Substitutions in a nanobody designed against a cupin domain-containing protein

The target is a cupin domain-containing protein from Niallia taxi.

Target sequence: MLNIKELLKVTPINGRKYCEFLRENSMSLGIYTLGEKDLDEQLPHSEDEVYIILEGEALINIDGENKAVKEGDVIFVPAFTPHFFTRINGIFKTLVIFSPAEYTNQK

Starting nanobody, numbered sequentially along the chain: EVQLQASGGGLVQAGGSLRLSCAASRSNYKRIRRGWYRQAPGKQRELVASIYDDGSTLYPDSVKGRFAISRDNAENTVYLQMNSLKPEDTAVYYCNTAVSLALEFWGQGTQVTVSS

In silico complex, binder last:
């Protein structure tokens, strides 16, 4: 059993901003952390994705359209959809859910 | 598994130039990002340059206009051209290949030292 407050203590290691903490054939979960000066370099994912914002605020650009997001927001991003976070205020942390597990469809 | 070999580091005077190379083993992954990162003693590893499959690039402000990432798909190699080097650019430089948020491969570092 995992706890959101404990997951919020996850910090980047060696520049890795994403920490996967659960992986099954049907899904994977991780914590994605961005600071104010980070550039979000992520690629369009081959799987459907849900973000649940745990801490902070940002803009999310989805296929060219900016939307403001903050703690408590839930955002669905379909597979292969270009997206990135920008305009980070302080530290930004989000739970990320992939279904199926991230990079299952990459090959 | 992607294996990465970085080279081209060395000692250079401020204002000089260096070109780093990173050869990668072949893989079946599609839609990958390749990049260069650096880490100075006592500091966190930071992005220097990224290049995407479509050829688009991404740079932080600290190197924009001075550094250029490029690639040679036939040689499965990415390059970092570093111009107008400053003592602040002194660091170990690492290349990587990223497939997804959870899946990345890293090369060994190459030391770049810029003397005043």
């Amino acid at each position: 059993m995992l706890n959101i407050k404990e997951l919020l203590k996850v910090t980047p290691i060696n520049g890795r901003k994403y920490c996967e903490f659960l992986r099954e054939n049907s899904m994977s979960l991780g914590i994605y952390t961005l600071g104010e000066k980070d550039l979000d370099e992520q690629l369009p994912h081959s799987e459907d994705e849900v973000y649940i914002i745990l801490e902070g605020e940002a803009l999310i650009n989805i296929d060219g359209e900016n939307k403001a997001v903050k703690e408590g927001d839930v955002i669905f991003v379909p597979a292969f959809t270009p997206h990135f976070f920008t305009r980070i205020n302080g530290i930004f942390k989000t739970l990320v859910i992939f279904s199926p597990a991230e990079y299952t469809n990459q090959k | 598994e992607v294996q990465l070999q970085a080279s081209g580091g060395g000692l250079v005077q401020a204002g000089g130039s260096l070109r780093l190379s990173c050869a990668a083993s072949r893989s079946n992954y599609k839609r990958i990002r390749r990049g260069w990162y650096r880490q100075a003693p006592g500091k966190q590893r930071e992005l220097v340059a990224s290049i995407y499959d479509d050829g688009s690039t991404l740079y932080p402000d600290s190197v924009k206009g001075r550094f250029a990432i490029s690639r040679d798909n036939a040689e499965n190699t990415v390059y970092l051209q570093m111009n107008s080097l400053k003592p602040e650019d002194t660091a170990v430089y690492y290349c990587n290949t990223a497939v997804s948020l959870a899946l990345e491969f890293w090369g060994q570092g190459t030391q770049v030292t810029v003397s005043s």

All structures and binding outcomes here are computed predictions, and none has been measured in an assay.

Leu101Lys, in the binder's CDR3, has no predicted effect on binding. The leucine lies among target Tyr18, Tyr32, His45 and Phe98, with its backbone hydrogen-bonded to target Glu102. Lysine keeps that bond and the tyrosine contacts, but exchanges His45 and Phe98 for hydrogen bonds to target Gln42 and Tyr51 and a salt bridge to Glu49. The polar gains plausibly offset the lost packing, and the starting design remains the incumbent.

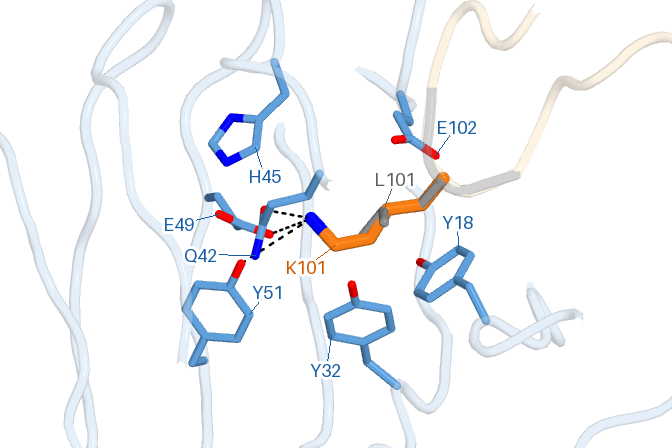
Leu101Lys near target Tyr18, Tyr32, Gln42, Glu49 and Tyr51, with the old side chain gray, the new one orange and target residues blue. In every panel, a dashed line is a polar contact in that particular model; only those that persist from model to model count as bonds in the text.

If Ala102Ser is introduced into CDR3, binding is predicted to improve. Serine preserves alanine's contacts with target Tyr18 and Glu20 and its backbone bond to Glu102. It gives up a backbone bond to target Arg16 but adds a side-chain hydrogen bond to Glu102. Elsewhere, binder Lys30, Gln39 and Ser100 gain hydrogen bonds to target Asn105, Asn14 and Glu102, respectively. A small hydroxyl seems well suited to this acidic patch, and the mutant becomes the incumbent.

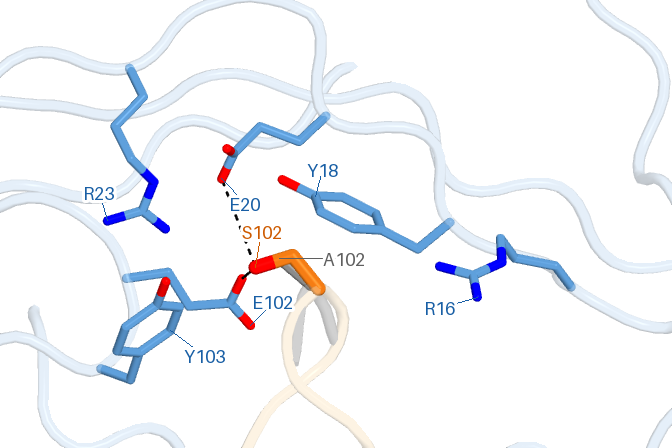
Ala102Ser beside target Arg16, Tyr18, Glu20 and Glu102.

The CDR1 mutant Arg31Glu has far lower predicted affinity than the incumbent. Arginine rests against target Phe80 and bonds through its backbone to Gln106. With glutamate, the model cannot place the binder reliably, so there are no new contacts to examine. A shorter, negative side chain may be a poor substitute for arginine against an aromatic ring.

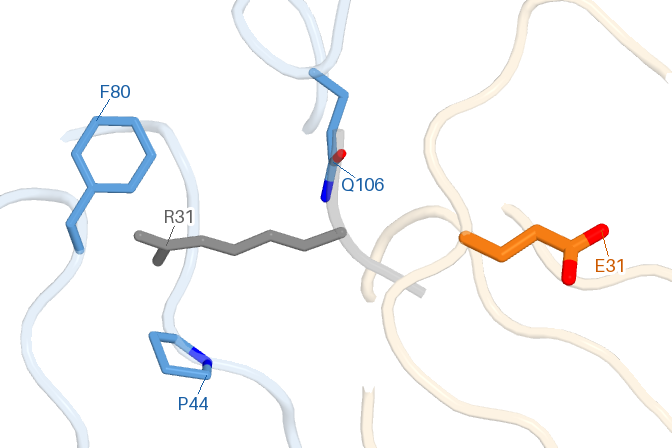
Arg31Glu laid onto the earlier design's pose, near target Phe80 and Gln106.

With Arg31Trp, the modelled binder appears to hold the target much less tightly. Tryptophan could in principle stack on target Phe80 in place of arginine, yet no dependable complex emerges. Bulk and aromatic character do not seem to replace a long, flexible, positively charged side chain here.

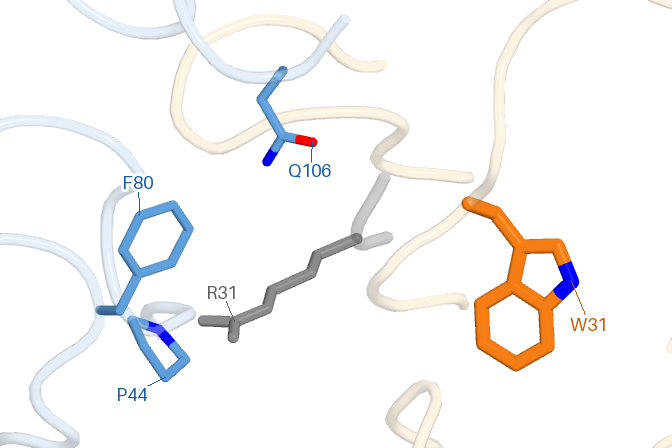
Arg31Trp superimposed on the earlier design's pose, with target Pro44, Phe80 and Gln106.

Leu103Phe, in CDR3, is a predicted regression from the incumbent. Both side chains contact target Tyr103, so the ring brings no new partner. Meanwhile, binder Tyr29 loses its contact with target Lys107, and binder Lys30 loses hydrogen bonds to the backbone of Asn105 and Gln106. The larger residue may disturb how CDR1 meets the target's C-terminal tail.

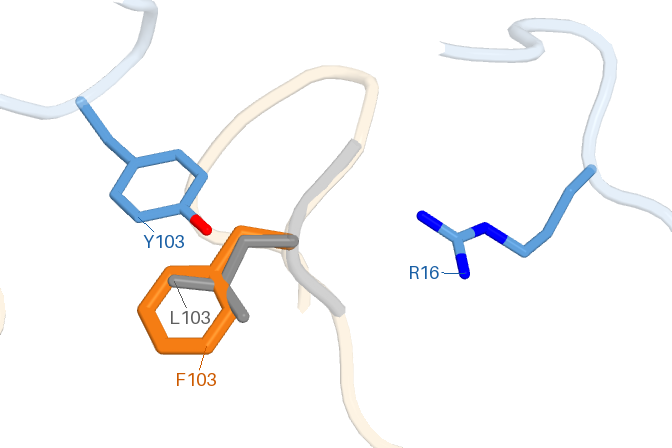
Leu103Phe with target Arg16 and Tyr103.

Per the model, Ser102Gly moves binding downward. Glycine retains the backbone bond to target Glu102, but lacks serine's side-chain bond to that residue and its contacts with Tyr18 and Glu20. Binder Leu101 picks up target Gln42, while binder Lys30 loses interactions with Asn105 and Gln106. Removing the side chain probably leaves this spot underfilled and the loop more mobile.

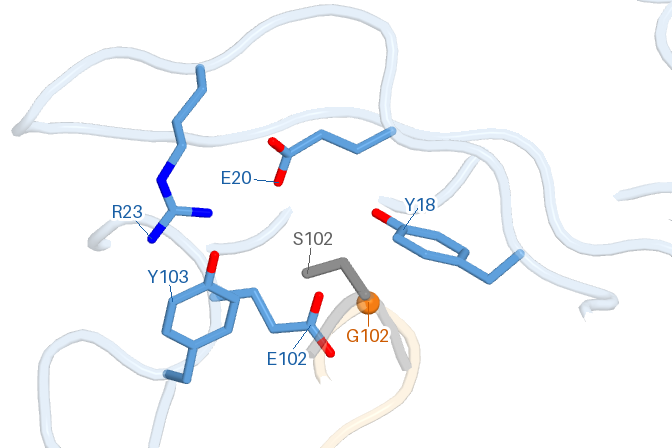
Ser102Gly near target Tyr18, Glu20 and Glu102.

Arg31His greatly weakens predicted binding. The mutant yields no trustworthy arrangement to compare with arginine's contacts at target Phe80 and Gln106. Histidine is shorter and mostly uncharged at neutral pH, so it may supply neither the reach nor the charge of arginine.

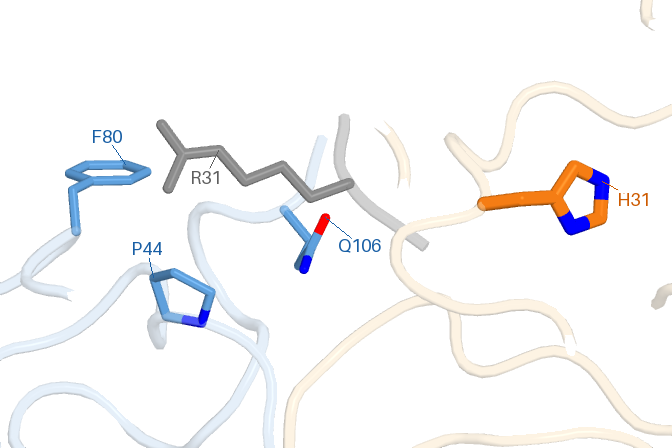
Arg31His placed on the earlier design's pose, beside target Phe80 and Gln106.

If Leu103Ile is introduced, binding is expected to weaken. Isoleucine still touches target Tyr103, as binder Tyr29 and Val99 now also do, and binder Arg45 gains a contact with target Gly15. As with phenylalanine, however, binder Tyr29 leaves target Lys107, and binder Lys30 loses its bonds to the Asn105 and Gln106 backbone. The shared losses suggest that leucine's particular shape helps keep the target's tail against CDR1.

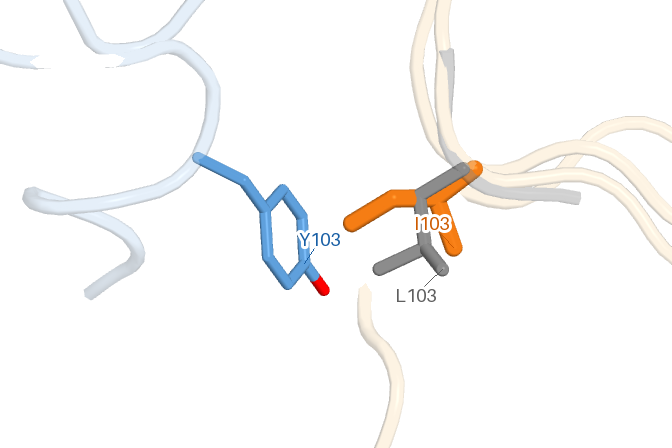
Leu103Ile against target Tyr103.

For Arg31Thr, predicted affinity is far below that of the incumbent. The model finds no convincing placement for the binder. Threonine is probably too short to reproduce arginine's contact with target Phe80, although without a reliable structure the cause remains uncertain.

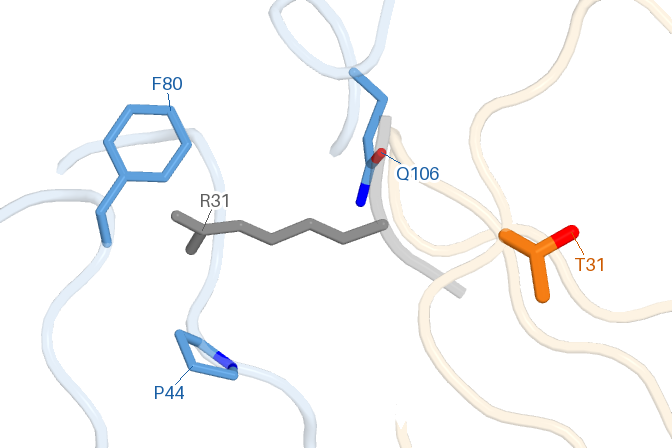
Arg31Thr overlaid on the earlier design's pose, with target Pro44, Phe80 and Gln106.

With Ser100Ala in CDR3, the binder is predicted to bind more tightly. Serine sits against target Glu102 and Tyr103 and hydrogen-bonds to the glutamate. Alanine keeps both contacts and gives up the bond, so the contacts alone do not explain the gain. One possibility is that the hydroxyl costs more to strip of water than its bond repays. This mutant becomes the incumbent, carrying Ser102 with it.

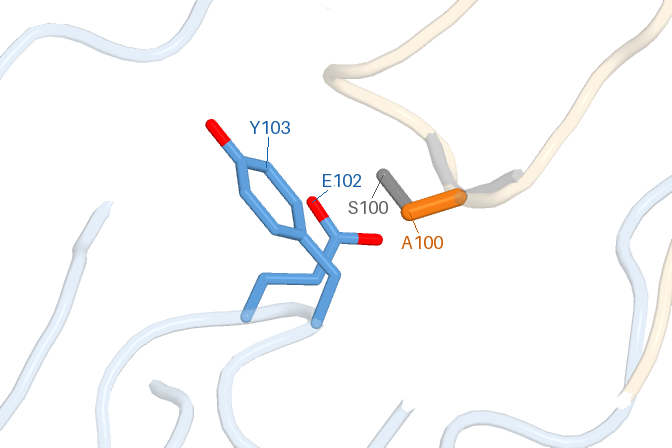
Ser100Ala next to target Glu102 and Tyr103.

Arg31Ser represents a step down from the incumbent in computed binding. Serine maintains the backbone bond to target Gln106 but loses the contact with Phe80. New contacts of binder Tyr29 with target Gln106 and binder Leu101 with target His45 apparently do not compensate. Together with the earlier substitutions at this position, the result suggests that the arginine side chain itself matters.

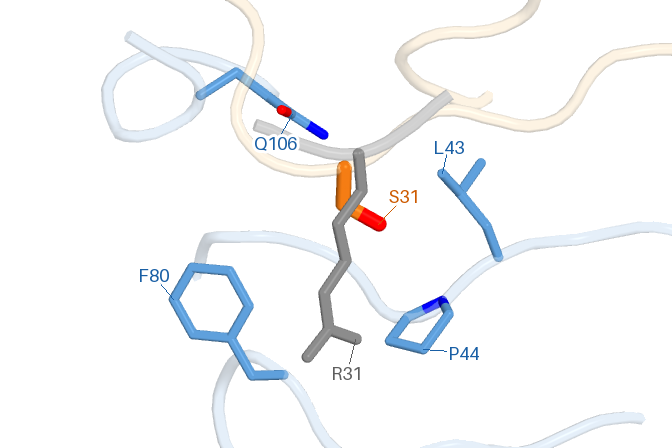
Arg31Ser near target Leu43, Phe80 and Gln106.

Leu101Lys, now made alongside Ala100 and Ser102, moves modelled binding neither up nor down. Lysine again preserves leucine's contacts with target Tyr18 and Tyr32 and the backbone bond to Glu102, while adding hydrogen bonds to Gln42 and Tyr51 and a salt bridge to Glu49. The cost of burying a charge may cancel these additions. The incumbent keeps its leucine.

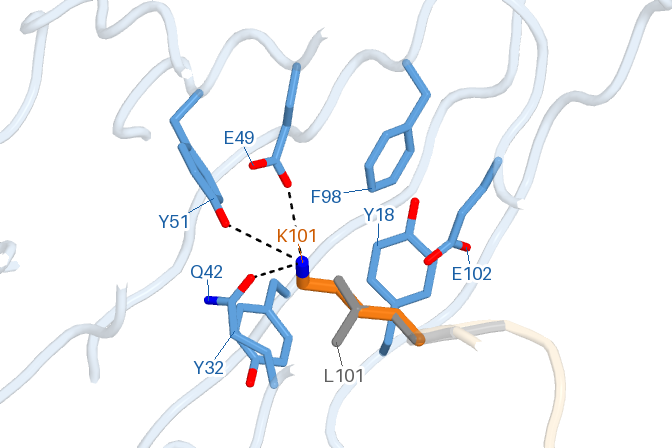
Leu101Lys among target Tyr18, Tyr32, Gln42, Glu49 and Tyr51.

Ser50Arg, in CDR2, sharply weakens binding in the prediction. Serine's hydrogen bond to target Glu41 becomes a salt bridge, and binder Glu104 gains another with target Arg16. Binder Asn28 and Leu101 also pick up target Lys107 and His45, respectively. However, binder Lys30 and Arg31 lose interactions with target Asn105 and Gln106. Since binder Arg33, Tyr37 and Tyr52 already surround Glu41, a further long side chain may crowd the site and shift the binder.

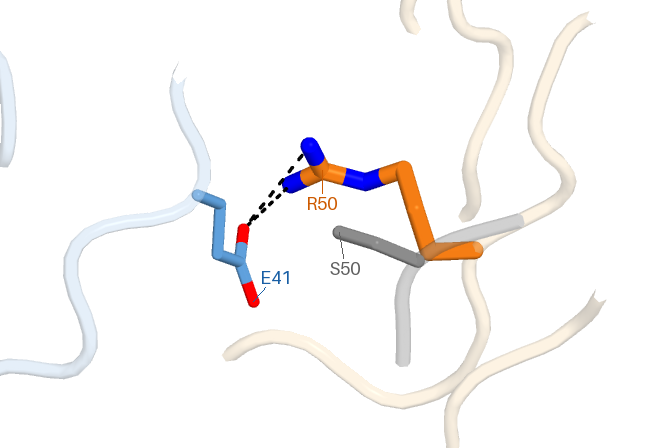
Ser50Arg beside target Glu41.

If Leu101Gly is introduced, binding is expected to fall steeply. The model no longer settles on a credible complex. Leucine and lysine both reach target Tyr18 and Tyr32 with their hydrocarbon portions, whereas glycine has nothing to put between the rings. Occupying this pocket therefore seems important, and added loop flexibility may compound the loss.

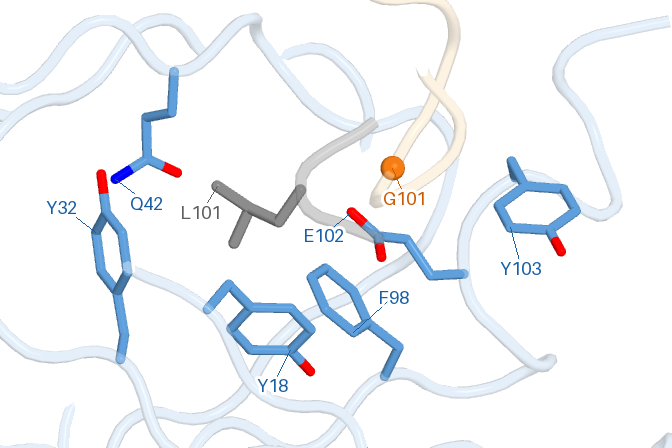
Leu101Gly set onto the earlier design's pose, with target Tyr18, Tyr32 and Phe98.

The Ser50Val mutant has higher predicted affinity than the incumbent. Valine replaces serine's hydrogen bond to target Glu41 with a packing contact, and binder Arg33 loses its salt bridge to the same residue. Binder Tyr37 still hydrogen-bonds to Glu41, as do Arg33 and Tyr52 through the glutamate's backbone. With polar partners already present, a compact nonpolar group may fill the space better than a hydroxyl. This mutant becomes the incumbent, retaining Ala100 and Ser102.

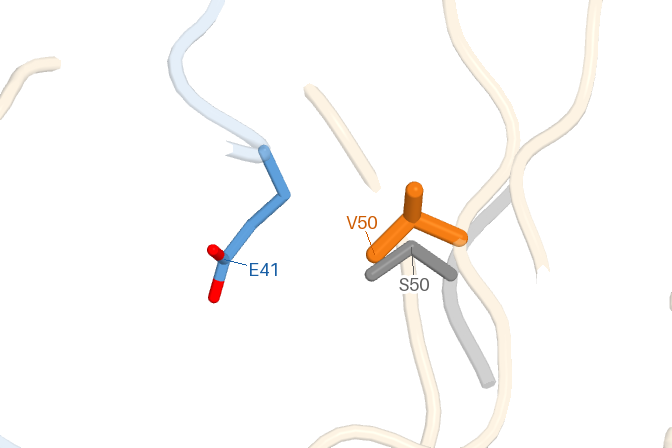
Ser50Val beside target Glu41.

With Ala100Asn, the binder appears in the model to bind far less tightly. Asparagine stays against target Glu102, trades Tyr103 for His45, and hydrogen-bonds to Glu47 and Gln106. Binder Leu101 gains target Gln42 and Phe98, but binder Lys30 and Arg31 lose backbone bonds to Gln106. The larger polar group may intrude where the target's tail meets CDR1, consistent with alanine also outperforming serine here.

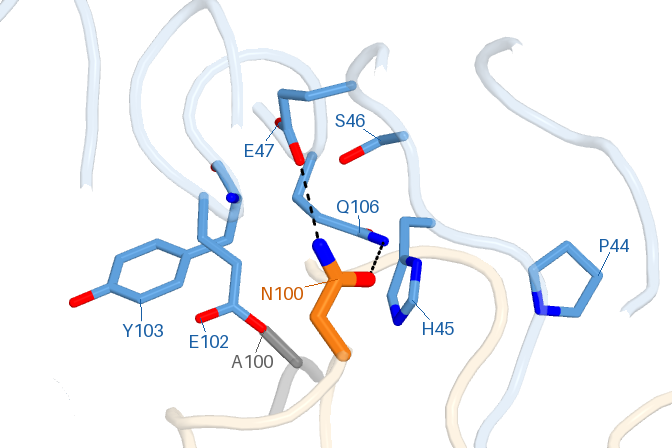
Ala100Asn near target His45, Glu47, Glu102, Tyr103 and Gln106.

Ser102Tyr marks a large predicted decline from the incumbent. At this stage serine touches target Tyr18 and Glu20 and hydrogen-bonds to both Glu20 and Glu102. The tyrosine mutant cannot be positioned with any certainty. Its ring is probably too large for the site and would carry the hydroxyl well beyond the place that serine's occupies.

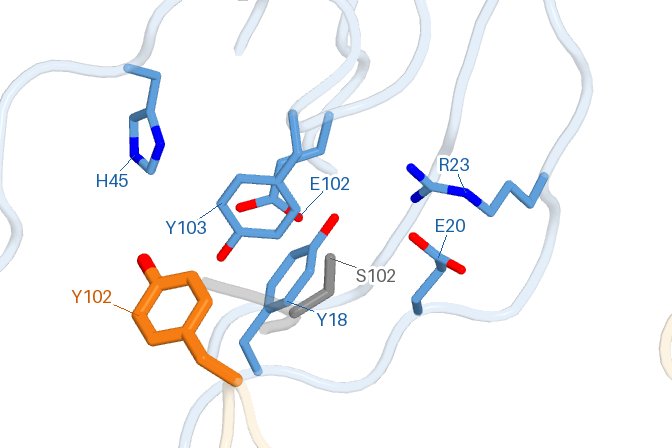
Ser102Tyr with target Tyr18, Glu20 and Glu102.

According to the model, Leu58Val in CDR2 shifts binding downward. Leucine lies across target Leu39 and Glu41, whereas valine only grazes Leu39. The binder's framework residue Leu47 also loses contact with Glu41. The shorter side chain likely fails to complete the nonpolar surface against this target loop.

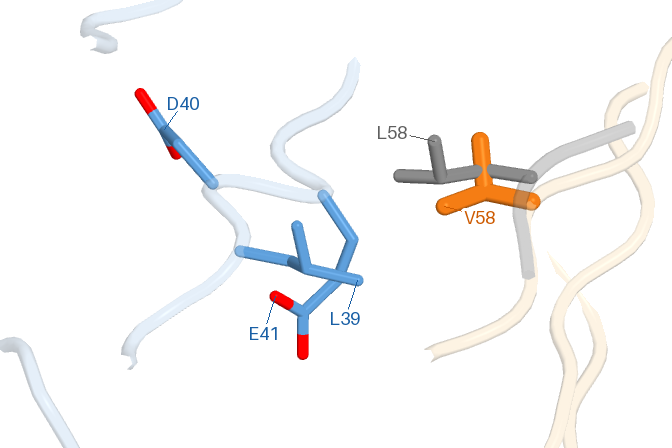
Leu58Val near target Leu39, Asp40 and Glu41.

Tyr29Asn, in CDR1, is predicted to weaken binding severely. Tyrosine rests against Lys107, the target's last residue, and with asparagine no reliable binding geometry is found. A small amide presumably cannot offer the lysine the broad face of an aromatic ring, though an effect on the shape of CDR1 is also possible.

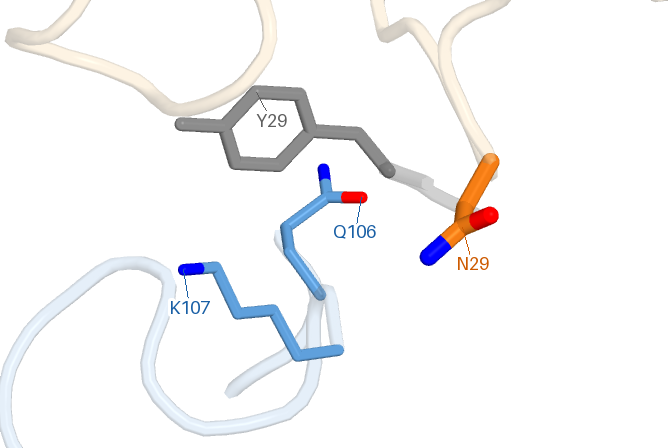
Tyr29Asn mapped onto the earlier design's pose, beside target Gln106 and Lys107.

The best design overall combines Ser50Val, Ser100Ala and Ala102Ser. Its predicted binding is far better than that of the starting nanobody, and its interface is modelled with confidence.

Final sequence: EVQLQASGGGLVQAGGSLRLSCAASRSNYKRIRRGWYRQAPGKQRELVAVIYDDGSTLYPDSVKGRFAISRDNAENTVYLQMNSLKPEDTAVYYCNTAVALSLEFWGQGTQVTVSS

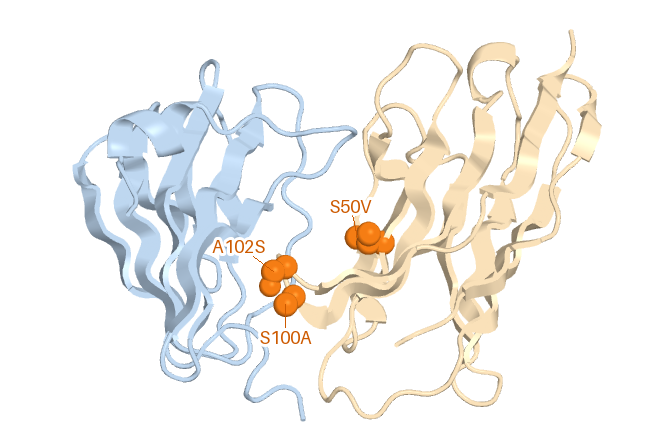
The whole final complex, with the target pale blue, the binder pale orange and the side chains that differ from the start as orange spheres.

For this target, the predictions favor a CDR3 with closely matched side-chain sizes. Binder position 100, against target Glu102 and Tyr103, does best with a small nonpolar alanine. Position 101 needs enough length to reach target Tyr18 and Tyr32, with leucine and lysine serving about equally. Position 102 prefers serine, which bonds to target Glu20 and Glu102, over alanine, glycine or tyrosine. At position 103, leucine suits target Tyr103 better than isoleucine or phenylalanine.

In CDR1, the predictions favor Tyr29 against target Lys107 and Arg31 against target Phe80, with the backbone of binder Lys30 and Arg31 bonded to target Gln106. Around target Leu39 and Glu41, they favor a compact valine at binder position 50 and the reach of leucine at 58, beside the hydrogen bonds from binder Arg33, Tyr37 and Tyr52, whose individual importance is untested.

The changes to avoid, on these predictions, are replacing binder Arg31, shrinking positions 29, 58 or 101, and putting large side chains at 50, 100 or 102. An added hydrogen bond or salt bridge is not in itself a predicted gain, particularly when it comes at the expense of CDR1's hold on the target's C-terminal tail.